Student: The target is bacterial L-rhamnose mutarotase: MQNSFKRYCKTMELLNDPTLIEAYKKAHAKGAAWPEITQGMKEVGIIDMEIYLFGTKLFMIMDTIADFDHDKVMAELVLKPRQSEWEVHMSQFQDSSAEATADQKWQLMDRIYKMDK

The starting nanobody, numbered sequentially, is: EVQLVESGGGLVQPGGSLRLSCAASGFTEPPALLYWVRQAPGKGLEWVATILQSTGITYYVDSVKGRFTISRDNAKKSLYLQMNSLRAEDTAVYYCARKVKSTDPYTGRTTFFAYRGQGTLVTVSS

A model of the two together, with the target as the first chain:
């Protein structure tokens, strides 16, 4: 491990409704996410985030600063401006509780392979 | 049979008001999430407003804040949208919707389902 960042890979299910799936994709298109959401993520040390979709399953890659205490930081993120409001908005698309936080919705994945260098 | 029926749409001039209603029937479980979405002609579905069943806290898309009010009446199993200061860009079919938790009594597995009504047309035109 030669780089100075952390990587978290997480998964979640969308509701199996093509109209809701398309609306979810539009909500994450370039410029569509609320500016406060992106700002809150940056403030807590999230460097980059990509979300991929296959069928109804989401895969998220979250890159963070090296000095990142995941559980502590995710608890802090909940308190940033509009984060809870965003999560309620997102809940219409997701196969999850309407009141769940992002950390409760996104399931951390096990890394089962890393190429030897 | 579960059913959501919207009413109260119509033609109104800019600056006018309308009150949309949504009646629910046939649901055996309470909703977790009650919300309104709209679809303008040729456009995708746009979220408008949400009320959390458990807390009654409300949320609105920025374009309707201060003009629209979501509310509910649990005894009547009804959801409402008061729309004031209507603008041409509010023209759309409005759908009431809910998300309901479903638990398999055999396995205990939970999943969620979204339901939407047939919609009611709101036209804002001078």
């Amino acid at each position: 491990m030669q780089n100075s960042f952390k990587r978290y890979c997480k998964t979640m299910e969308l509701l199996n409704d093509p109209t809701l799936i398309e609306a979810y994709k539009k909500a994450h298109a370039k410029g569509a996410a609320w500016p406060e959401i992106t700002q809150g993520m940056k403030e807590v040390g999230i460097i980059d985030m990509e979300i991929y979709l296959f069928g109804t399953k989401l895969f998220m890659i979250m890159d963070t600063i090296a000095d990142f205490d995941h559980d502590k930081v995710m608890a802090e993120l909940v308190l940033k401006p509009r984060q809870s409001e965003w999560e309620v908005h997102m809940s219409q698309f997701q196969d999850s509780s309407a009141e769940a936080t992002a950390d409760q919705k996104w399931q951390l994945m096990d890394r089962i392979y890393k190429m030897d260098k | 049979e579960v059913q959501l029926v919207e009413s109260g749409g119509g033609l109104v001039q800019p600056g006018g008001s309308l009150r949309l209603s949504c009646a629910a029937s046939g649901f055996t479980e309470p909703p977790a999430l009650l919300y309104w979405v709209r679809q303008a002609p040729g456009k995708g579905l746009e979220w408008v407003a949400t009320i959390l069943q458990s807390t009654g806290i409300t949320y609105y898309v920025d374009s309707v804040k201060g003009r629209f009010t979501i509310s509910r009446d649990n005894a009547k199993k009804s959801l409402y949208l008061q729309m004031n200061s209507l603008r041409a860009e509010d023209t759309a079919v409005y759908y009431c919707a809910r998300k309901v938790k479903s638990t398999d009594p055999y396995t205990g597995r939970t999943t969620f389902f979204a339901y939407r009504g047939q919609g009611t047309l709101v036209t804002v035109s001078s």

Tutor: All structures and binding effects here are computational predictions, not experimental measurements.

Student: The binder's Ala114, in CDR3, grazes target Leu15 and Leu20. How does binding shift, if at all, with A114Y?

Tutor: It is predicted to shift sharply downward, with no reliable bound arrangement. There may be too little room for a tyrosine ring.

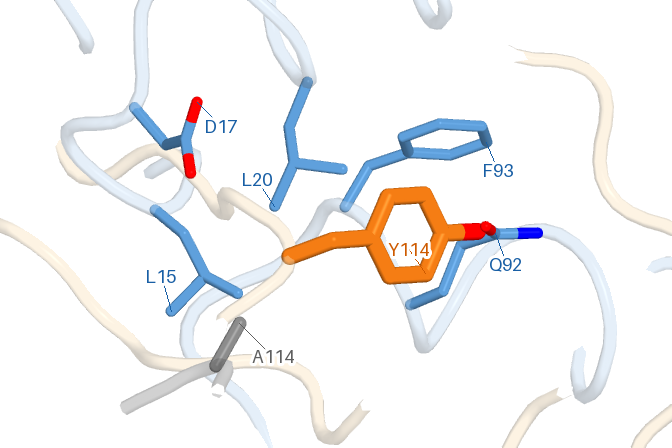
A114Y overlaid on the earlier pose, with the old side chain gray, the new one orange, and target residues including Leu15 and Leu20 blue. The close-ups each come from a single predicted structure, whose polar contacts are dashed; the description keeps to bonds found in a majority of the models.

Student: Tyr35 in CDR1 rests against target Gln92, and Thr111 in CDR3 hydrogen-bonds to target Asp95. Is Y35D/T111V likely to make the binder stickier?

Tutor: No, it is expected to be far less sticky, and its placement becomes uncertain. Aspartate replaces a ring with a charge, and valine lacks threonine's hydroxyl, so either could be responsible.

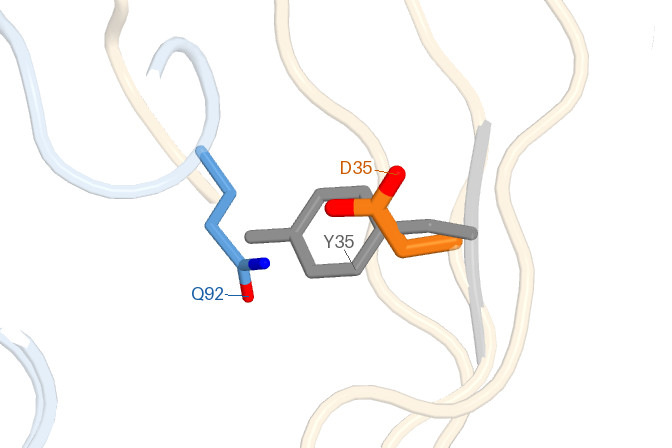
Y35D overlaid on the earlier pose beside target Gln92.

Student: Phe112 in CDR3 lies along target Asp95, Ser96 and Ser97, its backbone hydrogen-bonding to Asp95. How would F112M/A114S, which also alters that lightly touching alanine, change the interaction?

Tutor: It would weaken it greatly, by prediction, leaving no dependable pose. Flexible methionine may substitute poorly for a flat ring, but the serine's effect cannot be separated out.

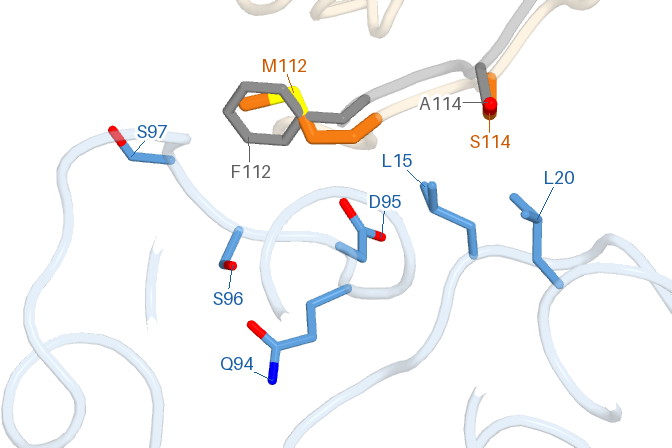
F112M/A114S with target Leu15, Leu20 and Gln94 through Ser97.

Student: Does binding shift with Y35H, replacing the binder's tyrosine against target Gln92?

Tutor: Predicted binding hardly shifts, so the starting design remains the incumbent. Histidine only brushes Gln92, suggesting that close packing there is dispensable, at least while a ring remains.

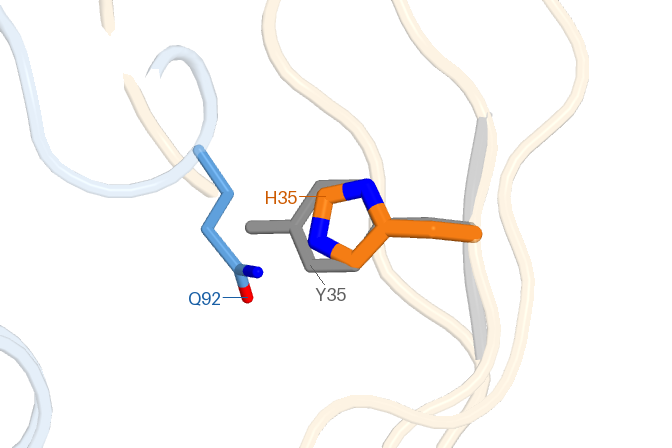
Y35H beside target Gln92.

Student: Lys99 in CDR3 hydrogen-bonds to the target backbone at Ser91, Gln94 and Ser96. Is K99G likely to be stickier?

Tutor: No, it is modelled as much less sticky, without a convincing pose. Lysine's ammonium group suits backbone carbonyls where a helix gives way to a loop. Glycine removes that probable anchor and may also loosen CDR3.

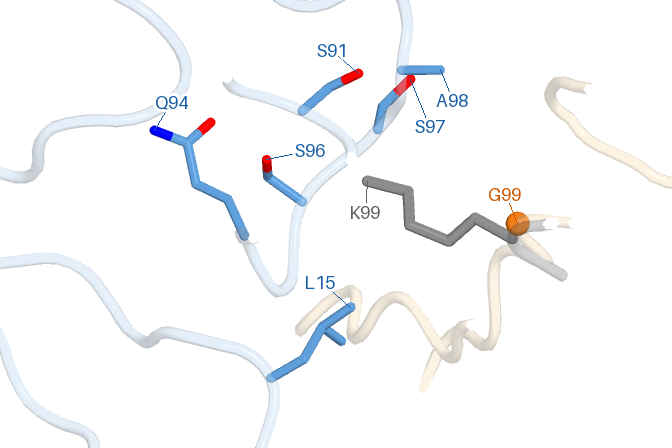
K99G overlaid on the earlier pose, with target Ser91, Gln94 and Ser96.

Student: How would F112L alone change things, replacing the binder's ring along target Asp95 through Ser97?

Tutor: It would weaken the computed interaction severely, and no trustworthy complex emerges. Leucine is hydrophobic too, so the ring's size or flatness probably matters.

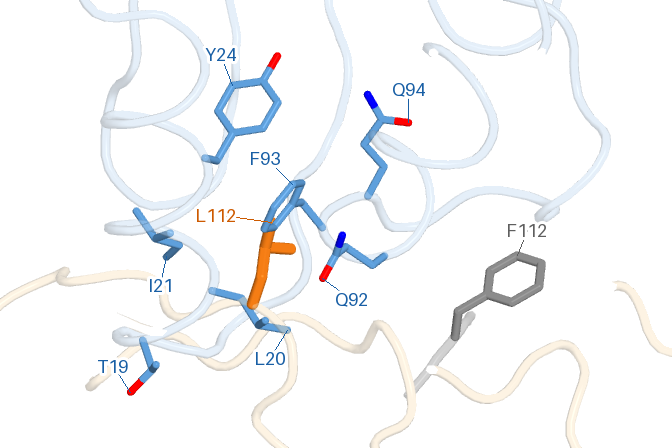
F112L overlaid on the earlier pose, with target residues including Leu20, Gln92 and Phe93.

Student: K101Y/F112Y changes that same ring and CDR3's Lys101, which has no lasting target contact. Which way does binding shift?

Tutor: Steeply downward in the prediction. With no settled pose, contacts cannot explain the loss, and neither tyrosine can be singled out.

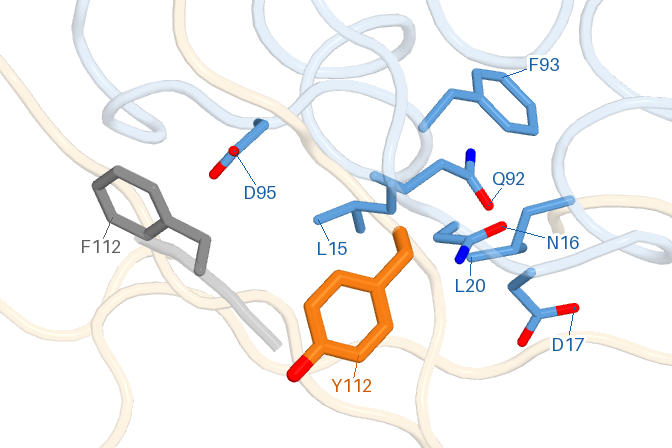
F112Y overlaid on the earlier pose, with target residues including Leu15, Phe93 and Asp95.

Student: Ala32 in CDR1 just reaches target Ala98. Is A32D likely to make the binder stickier?

Tutor: Yes, it is predicted to be far stickier, and this candidate becomes the incumbent. Asp32 fits against target Ser97 and Ala98 and hydrogen-bonds to the Ala98 backbone. A short carboxylate suits an exposed backbone NH, which plausibly explains the gain, even though binder Thr50 loses its packing with target Val88.

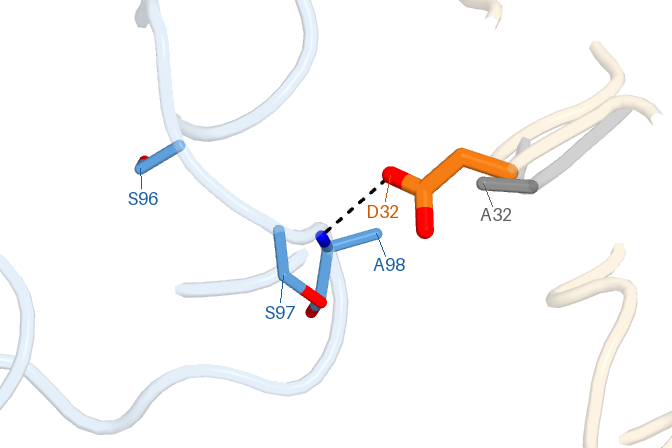
A32D with target Ser96, Ser97 and Ala98.

Student: How would D32T/F112Q change the interaction? It replaces that aspartate at target Ser97 and Ala98, plus the ring along Asp95 through Ser97.

Tutor: It would weaken modelled binding greatly. Binder Thr32 merely skims Ala98, without the hydrogen bond. Binder Gln112 keeps the backbone bond and packing at Asp95 and Ser96, but loses Ser97. Both mutations may loosen the hold on this loop.

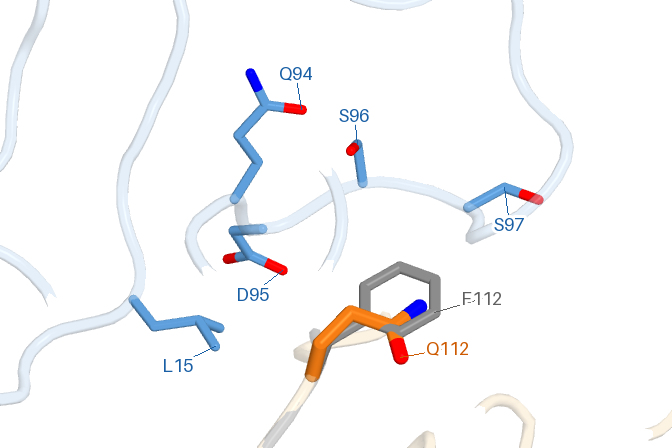
F112Q with target Leu15 and Gln94 through Ser97.

Student: In the incumbent, Thr111 only grazes target Asp95, while Phe112 still lines that loop. Does binding shift with T111H/F112T?

Tutor: It is computed to shift downward. Binder His111 rests against Asp95 and hydrogen-bonds to it. Binder Thr112 keeps the backbone bond, touches target Ser96, and adds hydrogen bonds to Asp95 and the Gln94 and Ser96 backbone. Polar groups must shed water to make such bonds, so they may not repay the lost ring, although neither mutation is isolated.

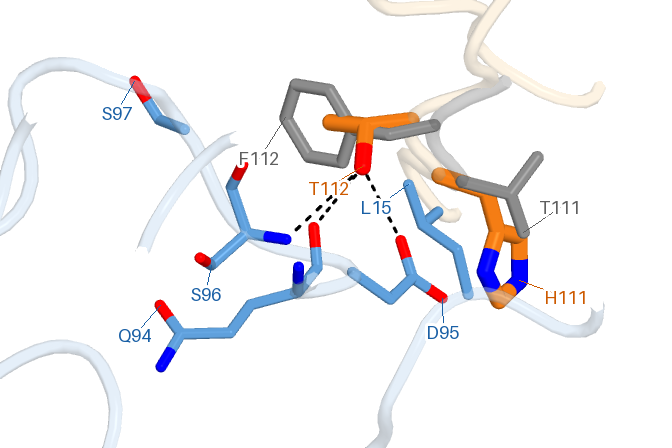
T111H/F112T with target Leu15 and Gln94 through Ser97.

Student: Is D32Y likely to be stickier, replacing the binder's aspartate bonded to target Ala98?

Tutor: No, far less sticky is the prediction, with no clear docking position. Tyrosine lacks the carboxylate and is probably too bulky so close to the target's backbone.

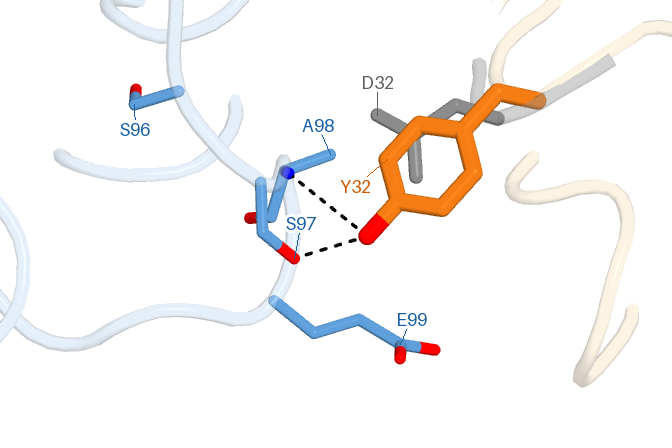
D32Y with target Ser96 through Glu99.

Student: Leu33 in CDR1 sits against target Gln92 and Ala98, and Phe113 in CDR3 brushes target Leu15. How would L33S/F113S change the interaction?

Tutor: It is predicted to strengthen it, and both mutations join A32D in the incumbent. The serines make only faint contact, Ser33 with Ala98 and Ser113 with Leu15. Elsewhere, binder Thr50 regains target Val88. Binder Asp32 gains a hydrogen bond to target Ser97, although it loses packing against Ala98 and nears the negative Glu99. Smaller side chains may let their neighbours settle more favorably.

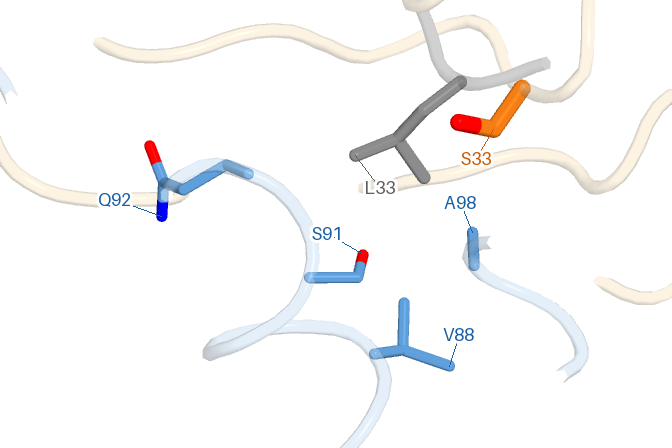
L33S with target Val88, Ser91, Gln92 and Ala98.

Student: This incumbent's Phe112 still lies along target Asp95 through Ser97. How does binding shift with F112S?

Tutor: Predicted binding shifts downward. Serine keeps the backbone bond and adds a hydrogen bond to Asp95, but no longer packs against Ser96 or Ser97. Broad contact seems worth more here than the added bond.

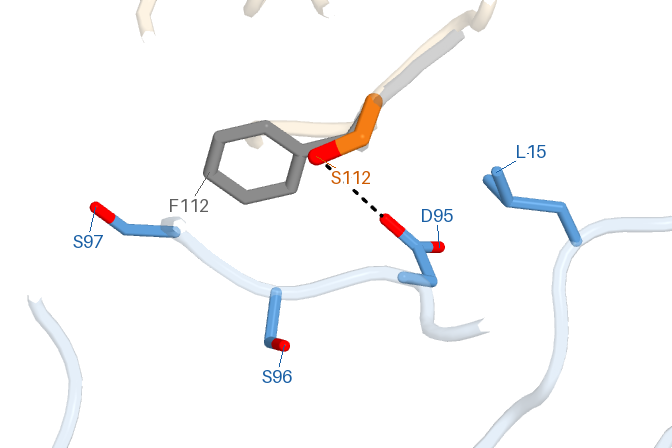
F112S with target Leu15 and Asp95 through Ser97.

Student: Is S33L/F112S likely to be stickier? It pairs that ring replacement with a change to binder Ser33, which scarcely meets target Ala98.

Tutor: No, it is expected to be much less sticky. Binder Leu33 regains target Gln92 and Ala98, while binder Ser112 keeps only its backbone bond. Binder Asp32 loses target Ser97 and packs against Ala98 instead, and framework Leu45 meets target Thr19. The drop exceeds that of F112S alone, suggesting that serine is preferable at 33, at least alongside Ser112.

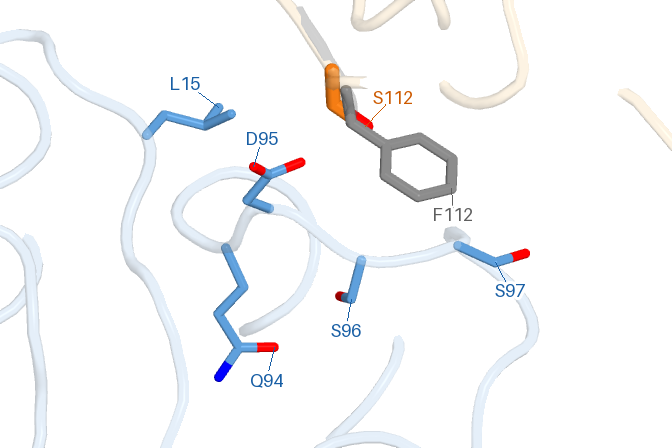
F112S with target Leu15 and Gln94 through Ser97.

Student: How would F112Y/A114S change the interaction, given the ring's contacts with target Asp95 through Ser97 and the alanine's light touch on target Leu15 and Leu20?

Tutor: It likely wouldn't change predicted binding, so the incumbent stays. Both new residues preserve those contacts. Binder Asp32 and Asp62 lose their close approaches to target Glu99 and Glu36, respectively, and Asp62 stops packing against target Arg82. Tyrosine's ring apparently serves like phenylalanine's here. Each mutation appeared earlier in a much poorer candidate, so the surrounding sequence seems to matter.

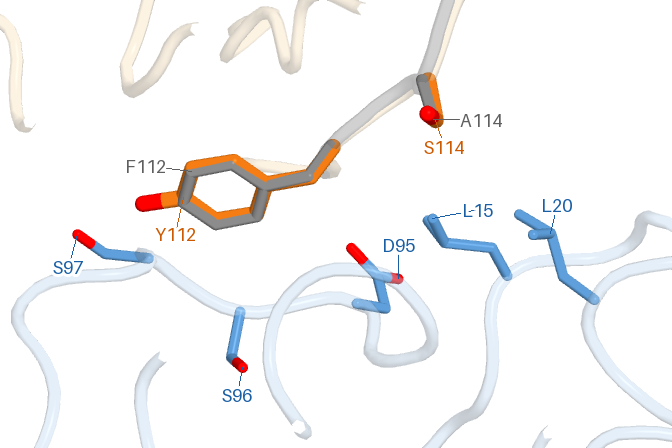
F112Y/A114S with target Leu15, Leu20 and Asp95 through Ser97.

Student: Which candidate comes out best overall?

Tutor: The one carrying A32D/L33S/F113S, predicted to bind far better than the start, with moderate confidence in its interface: EVQLVESGGGLVQPGGSLRLSCAASGFTEPPDSLYWVRQAPGKGLEWVATILQSTGITYYVDSVKGRFTISRDNAKKSLYLQMNSLRAEDTAVYYCARKVKSTDPYTGRTTFSAYRGQGTLVTVSS

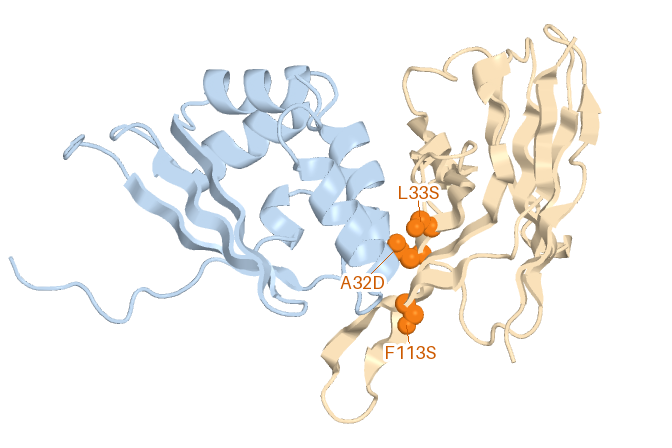
The final complex, with the target pale blue, the binder pale orange, and side chains that differ from the start as orange spheres.

Student: What does this target want from a binder?

Tutor: The predictions favor a close hold on the target's loop from Gln94 to Glu99. On the binder, that means aspartate at 32 for hydrogen bonds, lysine at 99 for backbone carbonyls, and an aromatic ring at 112 to lie along the loop. They also favor serines at 33 and 113 together, though the latter's own contribution is unknown.

Binder Tyr35 meets target Gln92, and histidine is tolerated there in the starting design. Other modelled contacts come from positions never varied. Binder Trp47, Thr50 and Tyr59 cover the target helix around Val88 and His89, while binder Leu52 and Ser54 meet target Glu99. Framework Asp62 and Lys65 form salt bridges with target Arg82 and Glu85, respectively.

The predictions disfavor bulky tyrosine at binder positions 32 or 114, glycine at 99, and giving up the ring at 112, even in exchange for extra hydrogen bonds.